# Designing a minibinder for leucine-responsive regulatory protein

The target is leucine-responsive regulatory protein: MALELDETDWRILRELQADGRITNIALANRIGLSAPPCLRRVRALEEAGLITRYTALVDEVRLGYGLTAFAMVRLHNQAEADLHAFENRILGWPLVREAYMLSGESDFILKCIARDLQGFQNFVLEELTAAPNVASVKTYLTIRRAKREPGVPISVAGPEGT

The starting binder is: GMKLKQLASFLREIAAEEGFPEEIANKMVSELEKQGRKKGAETVDELLIVAFQIISDVSEEYPDSGVSSEEFYRAMDALLKRFKAAN

Co-folded model of the target and the binder:
């Protein structure tokens, strides 16, 4: 990334990360700009790909998804093609909300959501353990969410803790 | 409590029915009783969460046992159905 962000850009990112529905007028007022230059900066950040998309966080439990779980997956074979094949399979699993390739004994960690334990058990048995190349699955059921802060820490002058 | 003992009994029965090695069946049952008491699990849902976790943990402790992950989770499915039907 060759784009150098100034203090105003970082303030814009911080405000938008906290409230993607903030109006351009309200954002401009908080940043100390008039509306047109504020909008130009926001558009530039979007075009540069620093703002990738806008979305909403929902209340999963009230929407009927009472279980969040993690699955640690080990594969039989870890050749690049085998890793890619499993990654592609993950894309087809709507209950898997996040997935990461790991260094270490497990090859992937999957963050899964389900309506309840039965739903999660069905997914693990019918899809995950049944998938080609899957050697083992270890799961962690969560009791409660202690923190949910998507994004990155942003201070007035840039990344927090620099 | 009484539900924890019932769940442990079902787990032992299912492990025997599905042909699990005795060492593994004993480990699953002992860990279920231990963790169920330690965590104070009393409701059907709390107890099933504990059972799911210990079955997952034990399946990883015995990777060369001849019992696959699928077999462990099949046993969990049977346990979940039997325990819910009884309660």
């Amino acid at each position: 990334m060759a784009l150098e962000l100034d203090e105003t850009d970082w303030r814009i990112l911080r405000e938008l990360q906290a409230d993607g529905r903030i109006t351009n007028i309200a954002l401009a007022n908080r940043i100390g700009l008039s509306a047109p230059p504020c909008l130009r900066r926001v558009r530039a950040l979007e075009e540069a790909g620093l703002i990738t998309r806008y979305t909403a966080l929902v209340d999963e439990v009230r929407l009927g998804y009472g279980l969040t779980a993690f699955a640690m997956v080990r594969l039989h074979n870890q050749a690049e093609a085998d890793l890619h094949a499993f990654e592609n399979r993950i894309l087809g699993w709507p209950l898997v909300r996040e997935a990461y390739m790991l260094s270490g004994e497990s090859d992937f960690i999957l963050k899964c959501i389900a309506r309840d334990l039965q739903g999660f058990q069905n997914f693990v048995l019918e899809e995950l353990t049944a998938a080609p190349n899957v050697a083992s699955v270890k799961t962690y059921l969560t009791i409660r969410r202690a923190k949910r802060e998507p994004g990155v820490p942003i201070s007035v002058a840039g990344p927090e803790g620099t | 409590g009484m539900k924890l003992k019932q769940l442990a009994s079902f787990l032992r029965e299912i492990a025997a029915e599905e042909g699990f090695p005795e060492e593994i069946a004993n480990k699953m049952v002992s860990e279920l009783e231990k963790q169920g008491r330690k965590k104070g699990a009393e409701t059907v849902d709390e107890l099933l969460i504990v059972a799911f976790q210990i079955i997952s943990d034990v399946s990883e402790e015995y990777p060369d046992s001849g019992v696959s992950s699928e077999e462990f989770y099949r046993a969990m499915d049977a346990l979940l159905k039997r325990f819910k039907a009884a309660n």

All structures and outcomes here are computed predictions, and none is a laboratory measurement.

## Helix 4 and the loop before it

On the binder's helix 4, M76 rests against target Q121, and L80 against target L117 and Q118. What happens with M76I/L80K?

Result: Predicted affinity falls, and the starting design remains the baseline. The mutant cannot be placed reliably on the target. A branched isoleucine may fit poorly, or lysine's charge may be unwelcome beside target L117, but the swaps cannot be judged separately.

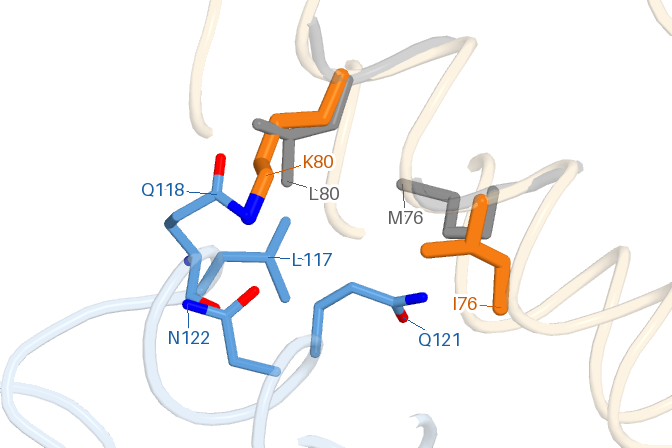
M76I/L80K laid onto the starting pose near target L117, Q118 and Q121, with old side chains gray, new ones orange and target residues blue. Here and below, any dashes link polar atoms that lie close in one sampled model; a bond that most other predictions lack is treated as absent in the text.

P63, in a binder loop, only grazes target R74. What does P63R do?

Result: The swap is predicted to stabilize the complex and joins the baseline. R63 forms a salt bridge with target E105, which apparently outweighs sitting near the positive charge of target R74.

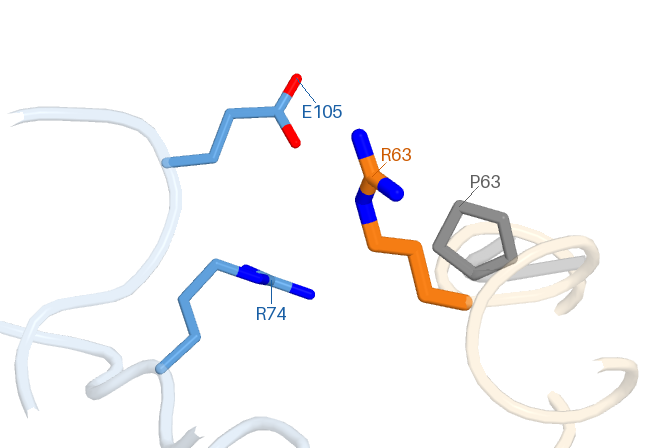
P63R with target R74 and E105.

## The early turns of helix 4

Binder S69 lies against target S136 and hydrogen-bonds to the backbone of V137. How does S69I fare?

Result: Predicted affinity drops, so serine stays. I69 touches target T129 and S136, but its hydrocarbon side chain cannot form the hydrogen bond. The added packing seems too little compensation.

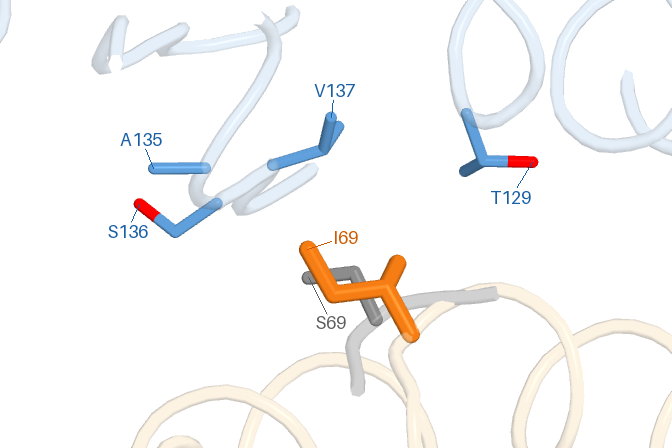
S69I with target T129, S136 and V137.

What if the same serine, with its bond to target V137, becomes a longer polar residue through S69Q?

Result: This mutant is predicted to destabilize the complex and is set aside. No dependable pose emerges. Glutamine can form hydrogen bonds, so the two swaps together suggest that serine's small size matters as well as its polarity.

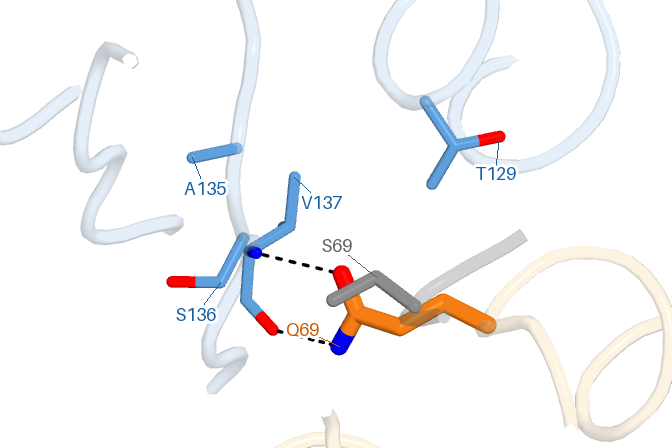
S69Q with target T129, S136 and V137.

Next door, binder E70 makes only glancing contact with target L125 and T129. What follows from reversing its charge with E70R?

Result: Predicted affinity rises sharply, and this mutant becomes the baseline. R70 lies along target L125, T129 and A130, hydrogen-bonding to T129 and the backbone of L125. Binder Y73 also gains a hydrogen bond to target T139. No salt bridge appears, so arginine probably helps through its reach and its hydrogen-bond donors.

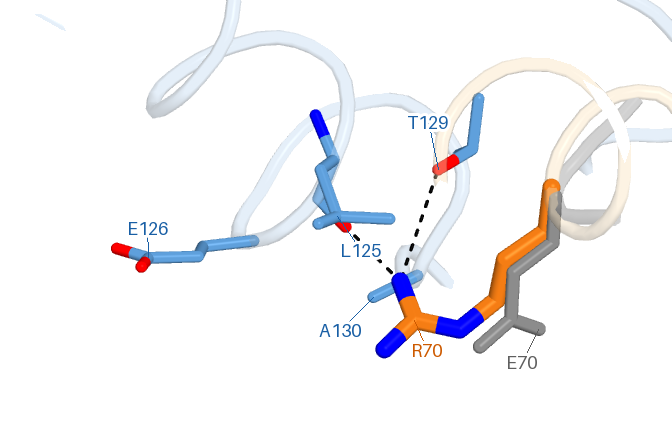
E70R with target L125, T129 and A130.

## Hydroxyls and hydrophobic side chains on helices 3 and 4

On the binder's helix 3, S56 hydrogen-bonds to both the backbone and the side chain of target T139. What does S56A do?

Result: Predicted affinity falls, and S56 is kept. Alanine merely brushes target K138 and T139. Binder Q53 loses its bond to the target's T139 backbone, while binder Y73 loses its contact with target T129 and its bond to V137. The serine hydroxyl may therefore help align its neighbours.

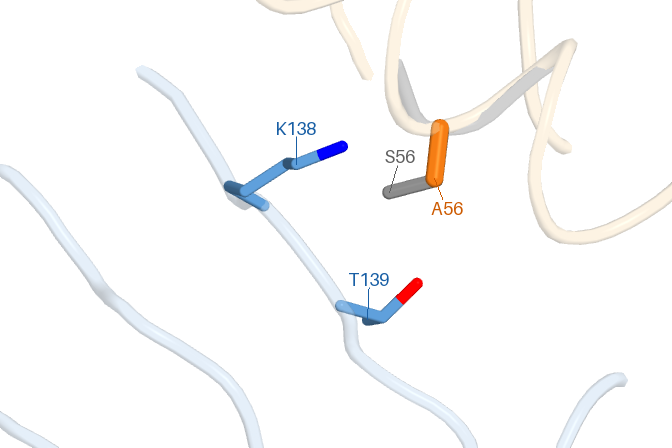
S56A with target K138 and T139.

In the baseline, binder L80 leans on target Q118. How does an aromatic ring compare, in L80Y?

Result: Predicted affinity is essentially unchanged, and leucine stays. Y80 touches target Q118 and Q121, and binder D77 gains a hydrogen bond to Q121. However, binder M76 and the Y73 backbone let go of that glutamine, so gains and losses may cancel.

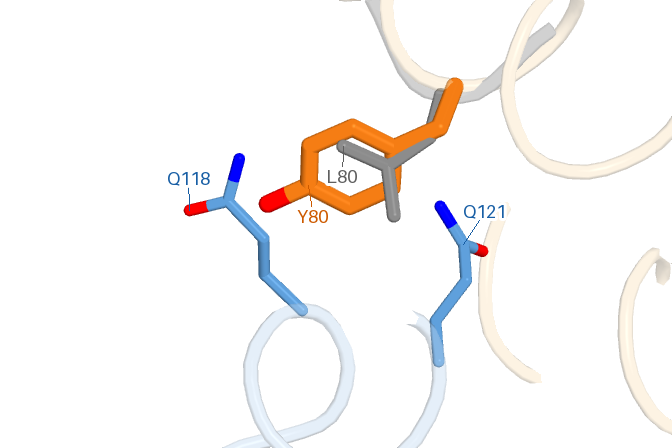
L80Y with target Q118 and Q121.

Binder Y73 sits against target V124 and T129. Its backbone hydrogen-bonds to target Q121, and its hydroxyl to T139 and the V137 backbone. What is the effect of Y73F?

Result: The swap is predicted to destabilize the complex and is not kept. F73 holds on to target Q121 and V124 but loses the rest. The missing hydroxyl is the likely cause, though reduced packing could contribute.

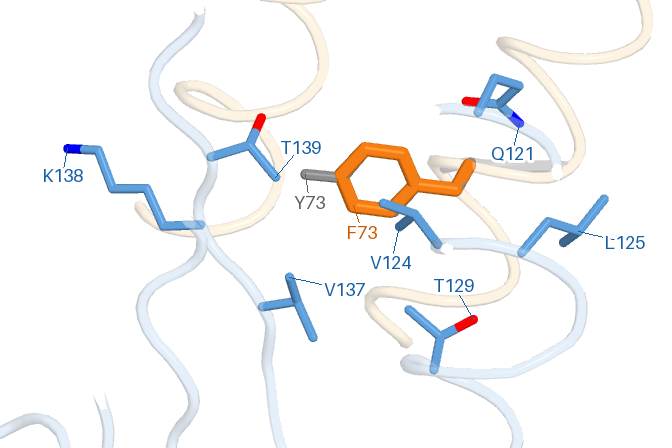
Y73F with target Q121, V124, T129, V137 and T139.

Binder I49, on helix 3, scarcely reaches target L117 and L141. What comes of I49F?

Result: Predicted affinity rises, and F49 enters the baseline. The ring settles against target L141, probably covering that hydrophobic side chain better than the shorter isoleucine can.

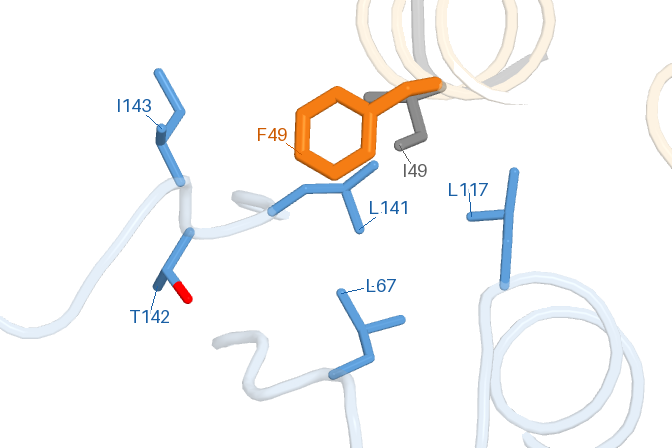
I49F with target L67, L117 and L141.

With F49 in place, binder Y73 has the same partners as before. How does Y73F behave in this setting?

Result: Predicted affinity again falls, so tyrosine remains. This time F73 retains target T129 as well as V124 and Q121. That points more clearly to the hydroxyl's hydrogen bonds as the reason tyrosine is preferred.

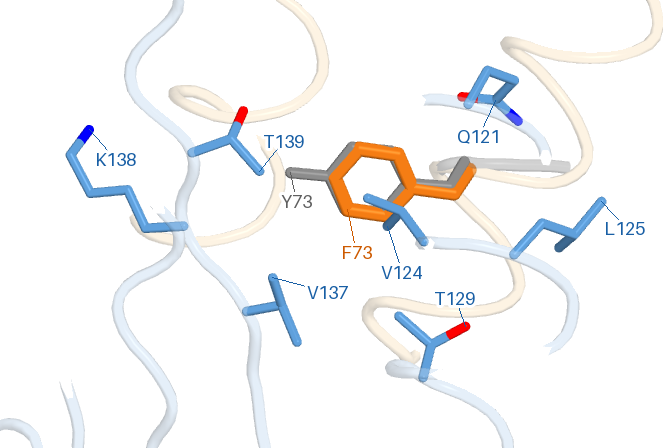
Y73F in the F49 baseline, with target V124, T129, V137 and T139.

Binder F52, on helix 3, nestles among target L117, F120, Q121, T139 and L141. What happens with F52L?

Result: The mutant is predicted to destabilize the complex, and F52 stays. Leucine still meets target L117, F120 and L141, but no longer Q121 or T139. Binder Y73 now touches target T139 without hydrogen-bonding to it. Hydrophobicity alone seems insufficient, with the broad ring filling this site better.

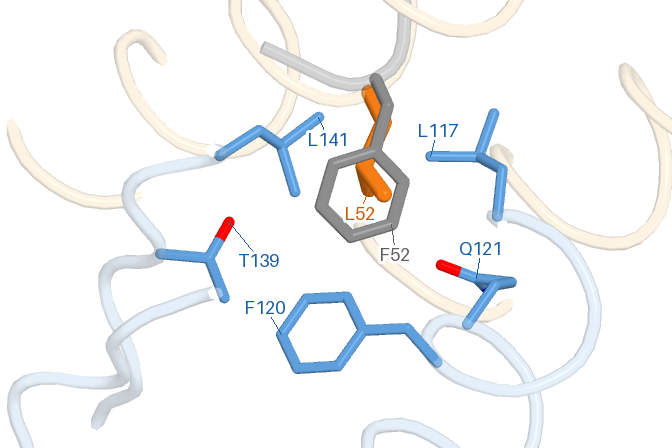
F52L with target L117, F120, Q121, T139 and L141.

## Charged positions and their neighbours

Binder R70 currently contacts target L125 and T129 and bonds to the L125 backbone, while binder D77 rests on target Q121 and L125. What does R70L/D77H do to this stretch of helix 4?

Result: Predicted affinity falls steeply, and the baseline stands. The mutant's placement is too uncertain to read contacts from. Leucine cannot supply arginine's hydrogen bond, which is a plausible cause, but D77H may share the responsibility.

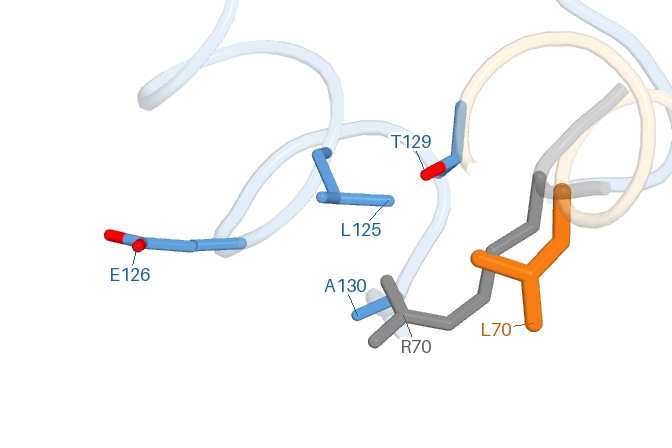
R70L with target L125, T129 and A130.

Binder E60, on helix 3, now forms a salt bridge with target R74 and touches K138, while binder L80 meets target Q118. How does E60D/L80M fare?

Result: The pair is predicted to stabilize the complex, and both swaps join the baseline. The shorter D60 makes its salt bridge with target K138 instead, and the flexible M80 spreads across target L117, Q118 and Q121. Binder K84 gains a hydrogen bond to target Q118, while binder Y73 loses its bond to target T139. The new charge pairing, the wider packing or both could explain the gain.

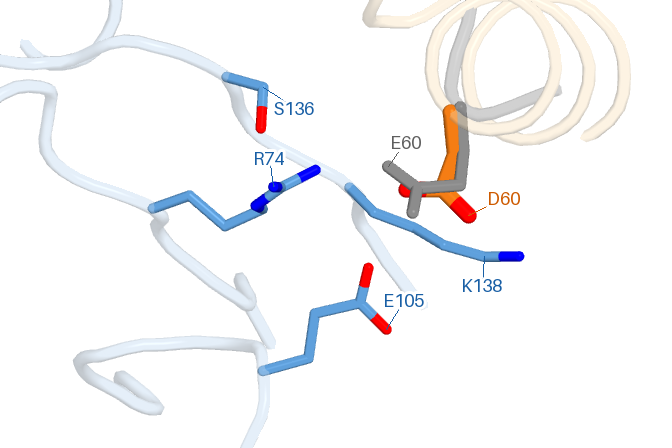
E60D with target R74, E105, S136 and K138.

Binder R63 pairs with target E105 and lies against R74. Binder Y73 contacts target V124 and T129 and bonds to Q121 and the V137 backbone. What follows from R63H/Y73W?

Result: This mutant is predicted to destabilize the complex greatly, and neither swap is kept. H63 still touches target R74 but lacks the salt bridge. W73 adds contact with target T139 but gives up the V137 bond, and binder Q53 loses its bond to the target's L141 backbone. These polar losses probably matter, though each swap's share is unknown.

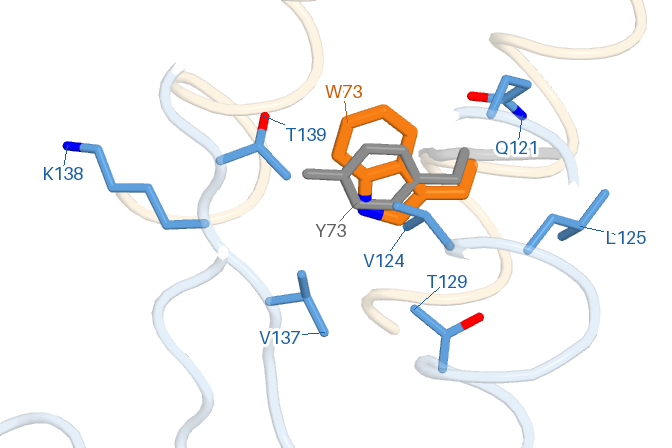
Y73W with target V124, T129, V137 and T139.

Binder K84, on helix 4, hydrogen-bonds to target Q118. What does K84H change?

Result: Predicted affinity holds about level, and lysine stays. H84 makes no lasting contact with the target, suggesting that the lysine's bond contributes little, perhaps because water readily replaces it.

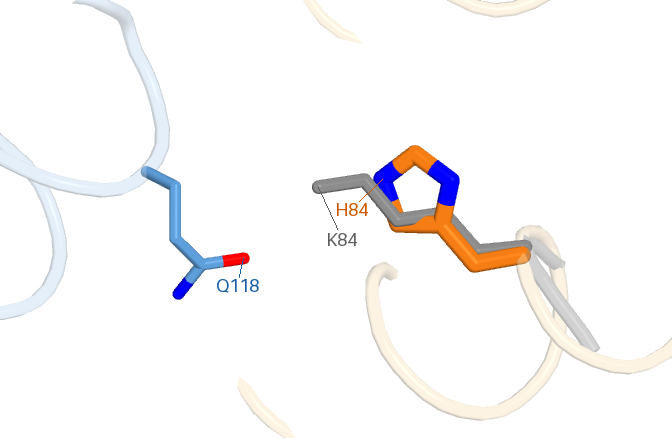
K84H with target Q118.

## The whole interface

The best design combines I49F/E60D/P63R/E70R/L80M: GMKLKQLASFLREIAAEEGFPEEIANKMVSELEKQGRKKGAETVDELLFVAFQIISDVSDEYRDSGVSSREFYRAMDALMKRFKAAN

Its predicted affinity is far above that of the starting binder, and its interface is modelled with confidence.

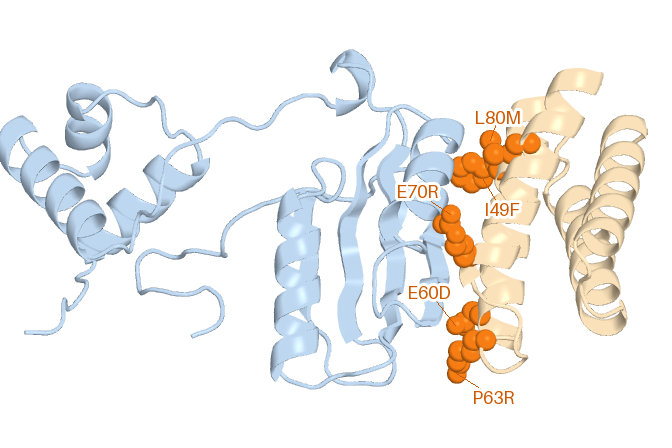
The final complex, with the target pale blue, the binder pale orange and side chains that differ from the start as orange spheres.

So what does this target want from a binder? The predictions favor aromatic bulk against target L117, F120 and L141, with binder F52 spanning that patch and F49 adding cover at L141. Binder position 80 seems more tolerant: tyrosine matches leucine, and methionine belongs to a favorable pair of swaps.

Along the target strand from V137 to L141, the predictions favor side chains that hydrogen-bond to the backbone, supplied by binder Q53, S56, S69 and Y73. They also favor a long donor, arginine, at binder position 70 to reach target L125 and T129. Complementary charges complete the interface, with binder R63 facing target E105 and binder D60, tested only alongside M80, facing target K138.

The predictions argue against removing the hydroxyls at binder positions 56, 69 and 73, enlarging S69 or shrinking F52. They also disfavor M76I/L80K and, more strongly, R70L/D77H and R63H/Y73W, although those warnings apply to the pairs rather than to any single swap.